User: The target is a 4'-phosphopantetheinyl transferase domain-containing protein: MIGNDIIDLRQAMLESNWRRKGYLDKLFSTKEQNWILKAKDQTQMVWLLWSMKESAYKIHSRRNNWRAFAPLKLTCQTLEIKGERVTGNVQCENITFFTQSMLSQHFIHTVATEQYPLPTIKVSISSYNPMDPSYRNTDPATVSHHGRYLALAYL

The starting antibody Fv, numbered sequentially along each chain, is: VH: EVQLVESGGGLVQPGGSLRLSCAASGFTFDDYRMHWVRQAPGKGLEWVGWIIPDNGDTNYADSVKGRFTISADTSKNTAYLQMNSLRAEDTAVYYCARQEDAPYPSPNPKIALDYWGQGTLVTVSS VL: DIQMTQSPSSLSASVGDRVTITCRASQDIYNNLAWYQQKPGKAPKLLIYSASTLESGVPSRFSGSGSGTDFTLTISSLQPEDFATYYCQQTYDLPFTFGQGTKVEIK

Computed backbone of the complex, before any changes:
């Protein structure tokens, strides 16, 4: 089972101010906050960590079928950054989710899996048209959209 | 009860300056972005600019850029519009309005002005 | 800047009529559109955001549709309190531009 999350960085700036009082404390552990504070691009780190939590939550919510979103229970444990690609993991209770992220100036996209070693995952990122649902006919394993972008992932 | 109260409007000569205030109450000021929107007599709405009060980030319409400055004092729950080098075409009712700052990115974001003040009139005339 | 063009500029209608107002963007704005109602001497009031989501407390006779460049506000059965000027606003990119307005008058 896989989950994904895409964040349009321009859209995120227009809708959410992560620097506001109390924001980081509600969503991120002390370790995660230290990663954010030490990052060269703090906004990119915030949305990277968020996309990891959201991708893992998609898997977790489907298995539990009703869980309220609790971002502090989804803890990013490791990050390995190689240019525009990041691998990492997210811990929730006794479950580890393995993540792969792509960073760009325009978006961040993360895929989470329960499986290690990772299955072959095909990713398609394109322009989102809310009036065109035809992408559903390609049977993606997981779908995410935000702002300008539609992200599909296939096993 | 949510309130936004503009003040500071009046008559001013071309080339003059005026400072408008928008006093907010009934909501957590830091959870919102504050906008200024103006309406010339008998005309439509024109977006002037916004501020993110927590960090002071602003953006302006080209028609006012370099002449107008938006600021906020979060300790007073108040946004300000400093208007310099005023022109006759700046004559309008000036509204402040709020936009909710979302807790995280959303597929259907509420980027909209969900509450508006009553407005304050600025007249720029010789 | 993204230009927003409303049609018609004004219309006359009777109570009970179905009213349709259109708004066209100069570029793709996806679903980033809001609709406002303004009565004479009053501030605008939010009706719809994200093209089709009804603001809390707004009557269900109001609905919005569209995406991309073409958007529609519909009043399914016009009421006396609905005679006003209606504005669309794109919220896709700064500056957040408005349409020029559509005045709905009593026939």
């Amino acid at each position: 089972m896989i989950g994904n999350d895409i964040i349009d960085l321009r859209q995120a700036m227009l809708e959410s101010n992560w620097r506001r009082k109390g924001y980081l404390d509600k969503l991120f552990s002390t370790k995660e906050q230290n990663w954010i504070l030490k990052a060269k691009d703090q906004t990119q780190m915030v949305w990277l960590l968020w996309s990891m939590k959201e991708s893992a939550y998609k898997i977790h919510s489907r298995r539990n079928n009703w869980r309220a979103f609790a971002p502090l229970k989804l803890t990013c444990q490791t990050l390995e950054i190689k240019g525009e690609r990041v691998t990492g993991n997210v811990q929730c209770e006794n479950i580890t989710f393995f993540t792969q992220s792509m960073l760009s100036q325009h978006f961040i996209h993360t895929v989470a899996t329960e499986q290690y070693p990772l299955p072959t995952i095909k990713v398609s990122i394109s322009s989102y048209n809310p009036m065109d649902p035809s992408y559903r006919n390609t049977d993606p394993a997981t779908v995410s959209h935000h702002g300008r972008y539609l992200a599909l992932a296939y096993l | 009860e949510v309130q936004l109260v503009e003040s500071g409007g009046g008559l001013v000569q071309p080339g003059g300056s005026l400072r408008l205030s928008c006093a907010a109450s009934g909501f957590t000021f830091d959870d919102y972005r504050m906008h200024w929107v103006r309406q010339a007599p008998g005309k439509g709405l024109e977006w002037v600019g916004w501020i993110i009060p927590d960090n002071g980030d602003t953006n302006y319409a080209d028609s006012v850029k370099g002449r107008f400055t938006i600021s906020a004092d979060t300790s007073k729950n108040t946004a300000y519009l400093q208007m310099n080098s005023l022109r006759a075409e700046d004559t309008a009712v000036y509204y402040c309005a709020r936009q909710e700052d979302a807790p995280y990115p959303s597929p259907n974001p509420k980027i909209a002005l969900d509450y508006w003040g009553q407005g304050t009139l600025v007249t720029v005339s010789s | 800047d993204i230009q927003m063009t409303q049609s018609p500029s004004s219309l006359s209608a009777s109570v009970g009529d179905r009213v349709t107002i259109t708004c066209r963007a100069s570029q793709d704005i996806y679903n980033n559109l809001a609709w406002y109602q303004q009565k004479p001497g009053k501030a605008p009031k939010l009706l719809i955001y994200s093209a089709s989501t009804l603001e809390s407390g707004v009557p269900s006779r109001f609905s919005g549709s569209g995406s991309g460049t073409d958007f529609t506000l519909t009043i399914s059965s016009l009421q006396p309190e609905d005679f006003a000027t209606y504005y669309c606003q794109q919220t896709y990119d700064l500056p957040f531009t408005f349409g020029q307005g559509t005045k709905v008058e009593i026939k």

Where does it sit?

Expert: All structures and binding outcomes here come from computation rather than measurement. The site centres on the target's Arg10–Glu15 helix and the following loop, bearing Ser16, Asn17 and Arg20. Heavy-chain CDR-H3 reaches across to the target's Tyr23, Trp47 and Trp50, while the light chain meets its Arg10, Leu14, Pro130 and Arg148.

User: What does heavy-chain Arg33→Thr + Pro105→Gln do?

Expert: Arg33, in CDR-H1, hydrogen-bonds to the backbone of target Met13 and Leu14. Pro105, in CDR-H3, nestles against target Ile7, Trp47 and His146. The modelled interaction gets much weaker, and the candidate cannot be placed reliably. Lost reach and lost nonpolar packing are both plausible causes, but this pair cannot separate them.

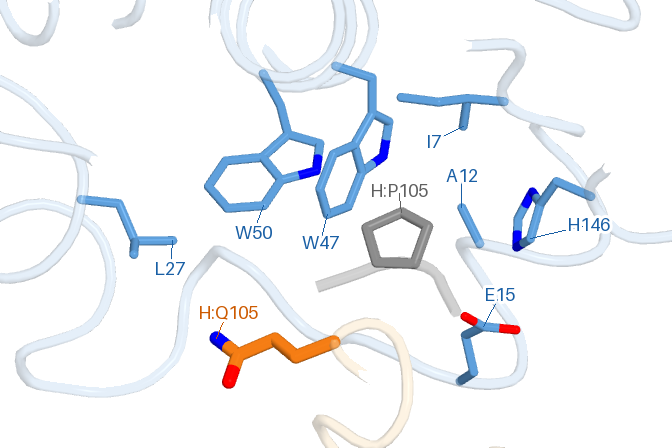
Heavy-chain Pro105→Gln overlaid on the earlier pose near target Ile7, Trp47 and His146, with the old side chain gray, the new one orange and target residues blue. Here and below, any dashes link polar atoms that lie close in one sampled model; the text follows the consensus of the predictions, so the two can differ.

User: And light-chain Asp93→Asn?

Expert: This CDR-L3 aspartate forms a salt bridge with target Arg10. The modelled interaction holds steady, so the parent sequence stays. Asparagine hydrogen-bonds to the same arginine, suggesting that a neutral polar partner suffices.

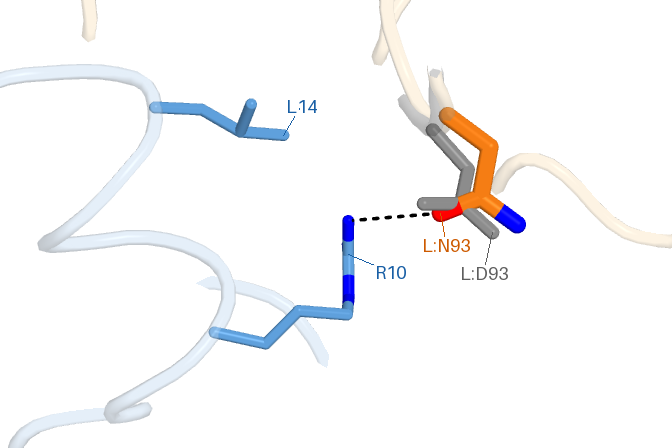
Light-chain Asp93→Asn with target Arg10 and Leu14.

User: What about light-chain Phe96→Val?

Expert: Phe96, also in CDR-L3, lies against target Leu14. With valine the modelled interaction becomes far weaker, and no dependable pose emerges. Valine is hydrophobic too, but probably too short to fill the ring's space beside the leucine.

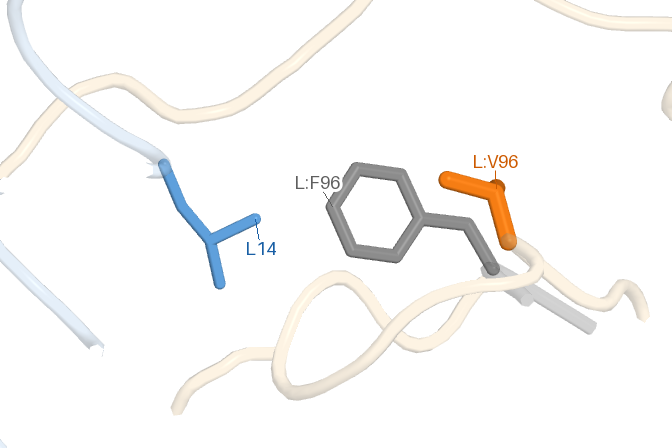
Light-chain Phe96→Val with target Leu14.

User: How does heavy-chain Ile52→Glu fare?

Expert: Ile52, in CDR-H2, rests against target Asn17. The modelled interaction is about the same, and isoleucine stays. Glutamate keeps the packing and adds a hydrogen bond to Asn17, but heavy-chain Asp101 and Ala102 lose backbone hydrogen bonds to target Arg20. The gain and losses may cancel.

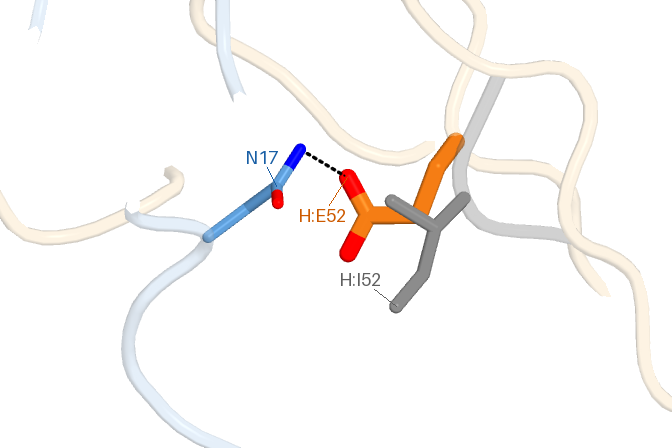
Heavy-chain Ile52→Glu with target Asn17.

User: Suppose it is heavy-chain Ile52→Phe + Tyr104→Leu?

Expert: Ile52 touches target Asn17, and Tyr104, in CDR-H3, leans on target Trp50. The pair makes the modelled interaction much weaker, leaving the binding geometry uncertain. Phenylalanine might crowd Asn17, or leucine might replace the aromatic contact poorly; neither substitution can be blamed individually.

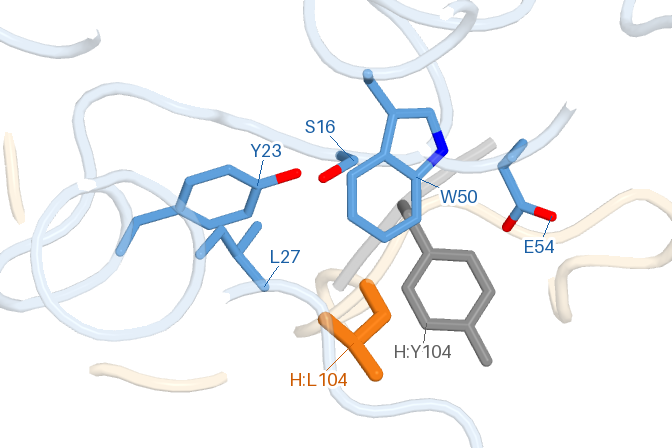
Heavy-chain Tyr104→Leu with target Tyr23, Leu27 and Trp50.

User: What happens with light-chain Asn31→Tyr?

Expert: Asn31, in CDR-L1, has no consistent contact with the target. The modelled interaction gets stronger, and this candidate becomes the parent sequence. Tyrosine settles against target Tyr128, Pro130 and Gly147 and hydrogen-bonds to the Gly147 backbone. Heavy-chain Ala102 also gains packing with target Glu15. The large ring apparently bridges a gap that asparagine cannot.

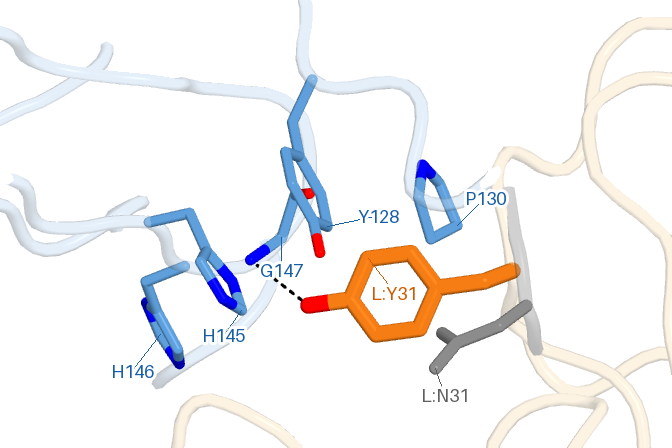
Light-chain Asn31→Tyr with target Tyr128, Pro130 and Gly147.

User: And heavy-chain Ile52→Asn?

Expert: In the parent sequence, Ile52 still rests against target Asn17. A weaker modelled interaction results, so the substitution is dropped. Asparagine only grazes Asn17. Since glutamate is tolerated, the likely problem is lost contact rather than polarity itself.

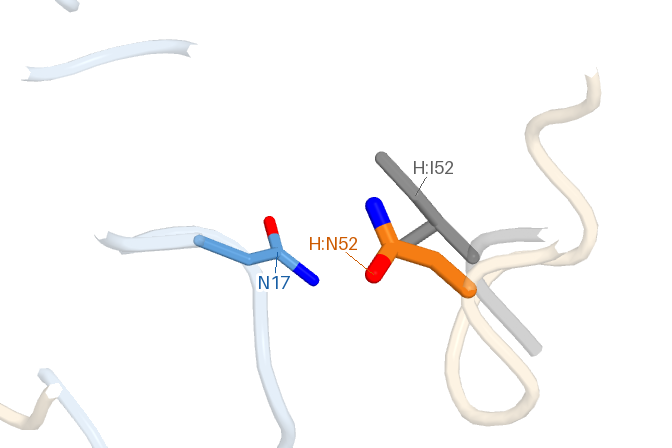
Heavy-chain Ile52→Asn with target Asn17.

User: What about heavy-chain Pro105→Asn by itself?

Expert: The proline sits among target Ile7, Trp47 and His146. Replacing it leaves the modelled interaction far weaker, with no trustworthy pose. Proline both offers a nonpolar ring and restricts the loop's backbone, and a polar amide probably does neither job. That could also explain the earlier glutamine candidate, though Arg33 changes there too.

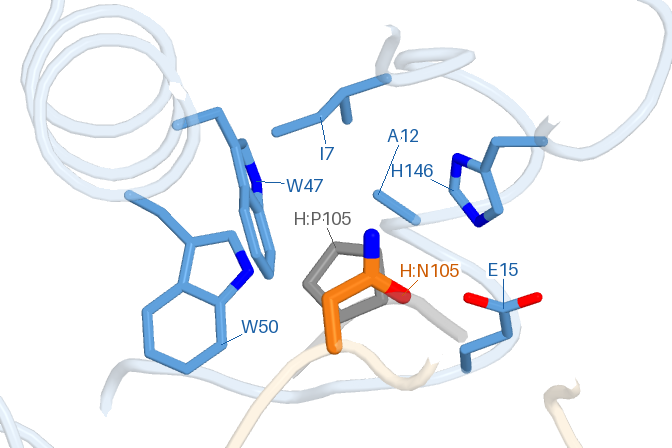
Heavy-chain Pro105→Asn with target Ile7, Trp47 and His146.

User: How about heavy-chain Pro103→Glu?

Expert: This CDR-H3 proline hydrogen-bonds through its backbone to target Tyr23. The modelled interaction is essentially unchanged, and the parent sequence stands. Glutamate preserves that bond and adds packing and a salt bridge with target Lys26. The new contacts alone do not explain why nothing is gained.

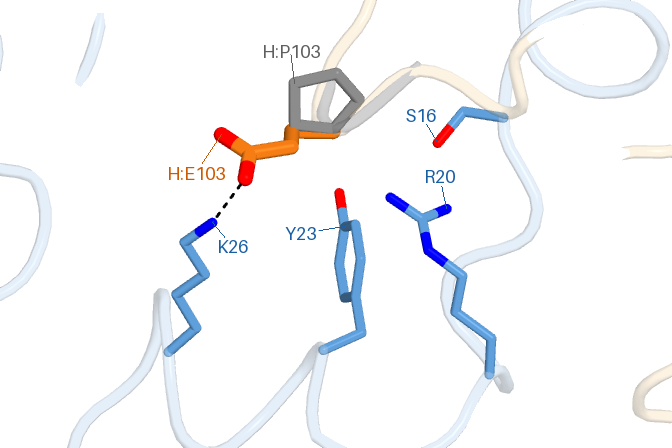
Heavy-chain Pro103→Glu with target Tyr23 and Lys26.

User: And its neighbour, heavy-chain Ala102→Gln?

Expert: Ala102 touches target Glu15, and its backbone hydrogen-bonds to target Glu15, Ser16 and Arg20. No real change appears in the modelled interaction, so alanine stays. Glutamine keeps the Glu15 and Ser16 contacts but loses the Arg20 bond. Heavy-chain Asp101 also loses its Ser16 packing and its backbone bond and salt bridge to Arg20. Position 102 seems to work mainly through its backbone.

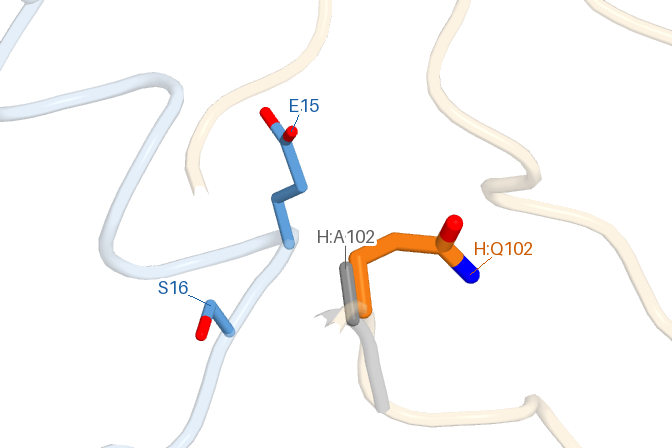
Heavy-chain Ala102→Gln with target Glu15 and Ser16.

User: What does heavy-chain Asp54→Pro + Pro103→Glu give?

Expert: Asp54, in CDR-H2, contacts target Arg20 and hydrogen-bonds to the backbone of target Lys21; Pro103 has its backbone bond to target Tyr23. Together the substitutions make the modelled interaction stronger, and both enter the parent sequence.

Pro54 keeps the Arg20 contact without the Lys21 bond. Glu103 retains the Tyr23 bond, lies against target Lys26 and Leu27, and forms a salt bridge with Lys26. Heavy-chain Asn55 gains a hydrogen bond to target Asn17, while heavy-chain Asp101 loses packing with Ser16 and Arg20 and its salt bridge. Glu103 alone makes no difference, so Pro54 probably contributes, perhaps by shaping CDR-H2, though it may need Glu103.

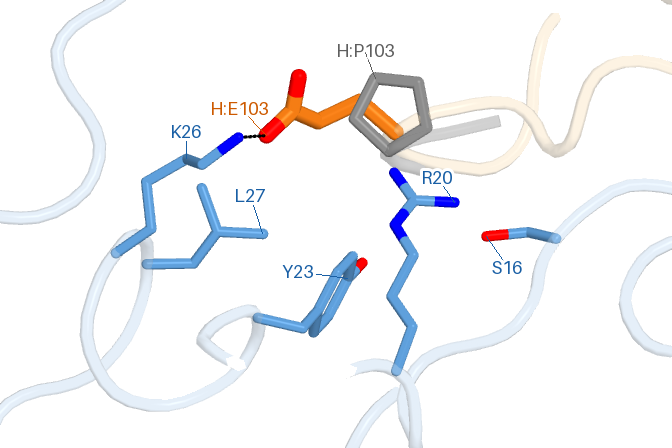
Heavy-chain Pro103→Glu with target Tyr23, Lys26 and Leu27.

User: What about heavy-chain Arg33→Lys?

Expert: Arg33 now hydrogen-bonds to the backbone of target Met13, Leu14 and Ser16, and presses against Leu14. The modelled interaction gets weaker, so arginine is retained. Lysine merely brushes that stretch, although heavy-chain Asp101 recovers its lost contacts. Positive charge appears insufficient: arginine's broad guanidinium group can reach several backbone carbonyls at once.

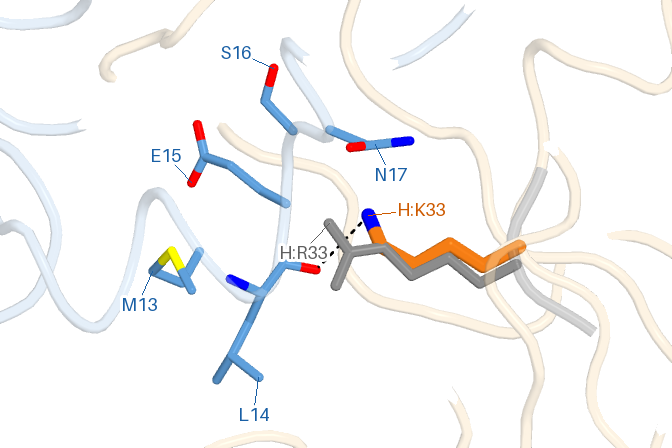
Heavy-chain Arg33→Lys with target Met13, Leu14 and Ser16.

User: And heavy-chain Pro109→Ala?

Expert: Pro109, in CDR-H3, lies against target Glu15. Alanine yields a stronger modelled interaction and joins the parent sequence. It keeps the Glu15 contact, while heavy-chain Pro105 gains target Ala12 and Ser16, and heavy-chain Pro107 gains target His145. Some packing goes: Pro105 with His146, heavy-chain Glu103 with Lys26, and light-chain Tyr31 with Pro130. Removing the ring may let the loop settle into a better fit.

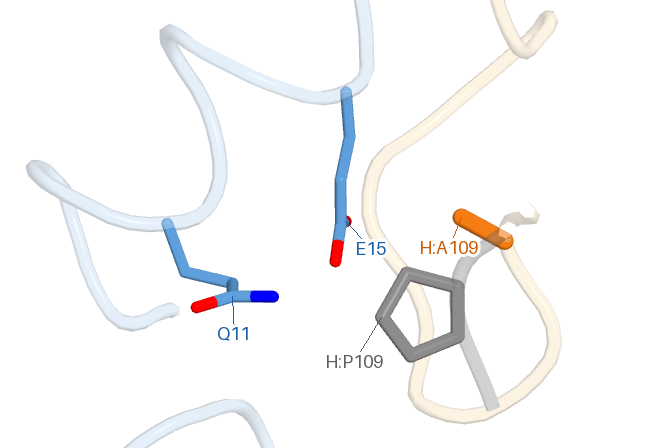
Heavy-chain Pro109→Ala with target Gln11 and Glu15.

User: How does heavy-chain Asp101→Tyr turn out?

Expert: In this parent sequence, Asp101 of CDR-H3 touches target Ser16, Asn17 and Arg20. It hydrogen-bonds to the Asn17 backbone and, through its own backbone, to Arg20. The modelled interaction becomes weaker, and aspartate stays.

Tyrosine touches the same residues but makes neither bond. Heavy-chain Ile52 loses Asn17, and heavy-chain Ala102 and Pro105 lose Ser16, despite new contacts from heavy-chain Arg33 to Ser16 and from Pro105 to His146. The bulky ring probably disturbs a close polar network.

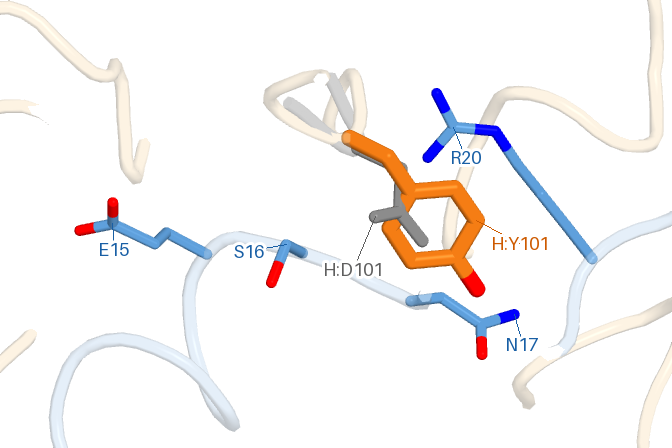
Heavy-chain Asp101→Tyr with target Ser16, Asn17 and Arg20.

User: What about light-chain Thr91→Ser?

Expert: Thr91, in CDR-L3, only skims target Leu14. The modelled interaction stays level, as does the parent sequence. Serine is just as marginal, so the missing methyl group seems to matter little.

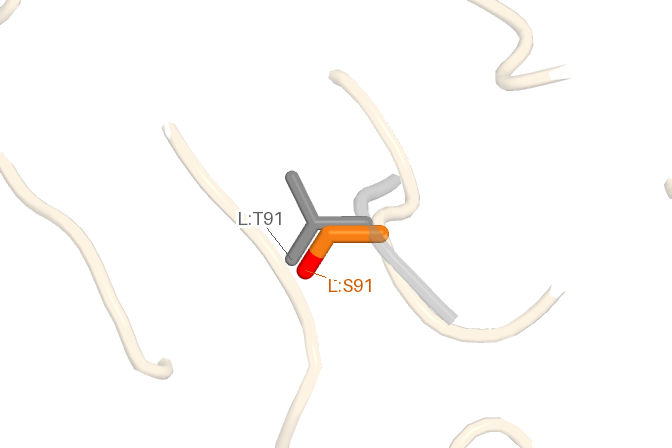
Light-chain Thr91→Ser, with no target residue close enough to draw.

User: Which design is best overall?

Expert: The one carrying heavy-chain Asp54→Pro + Pro103→Glu + Pro109→Ala and light-chain Asn31→Tyr. Its modelled interaction is much stronger than the starting design's, and its interface is predicted with confidence.

Its sequence is: VH: EVQLVESGGGLVQPGGSLRLSCAASGFTFDDYRMHWVRQAPGKGLEWVGWIIPPNGDTNYADSVKGRFTISADTSKNTAYLQMNSLRAEDTAVYYCARQEDAEYPSPNAKIALDYWGQGTLVTVSS VL: DIQMTQSPSSLSASVGDRVTITCRASQDIYYNLAWYQQKPGKAPKLLIYSASTLESGVPSRFSGSGSGTDFTLTISSLQPEDFATYYCQQTYDLPFTFGQGTKVEIK

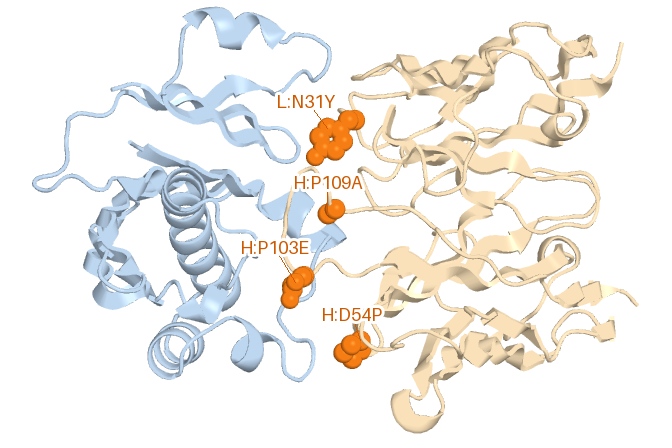
The final complex, with the target pale blue, the binder pale orange and side chains that differ from the start as orange spheres.

User: What does this target want from a binder?

Expert: The predictions favor nonpolar packing surrounded by well-placed hydrogen bonds. On the light chain, that means a large hydrophobic side chain at 96 against target Leu14, tyrosine at 31 reaching target Tyr128 and Gly147, and aspartate or asparagine at 93 facing target Arg10.

On the heavy chain, they favor Pro105 against target Ile7 and Trp47, Arg33 on the backbone of target Met13 and Leu14, and Asp101 at the target's Ser16–Arg20 loop. Position 52 should keep contact with target Asn17. Alanine is preferred to proline at 109, and Pro54 and Glu103 are supported as a pair. Tyr104 against target Trp50 is prudent to keep, though its role is not isolated.

They argue against shrinking light-chain Phe96, and against heavy-chain asparagine at 52 or 105, lysine at 33 and tyrosine at 101. An added salt bridge or hydrogen bond does not by itself guarantee stronger predicted binding.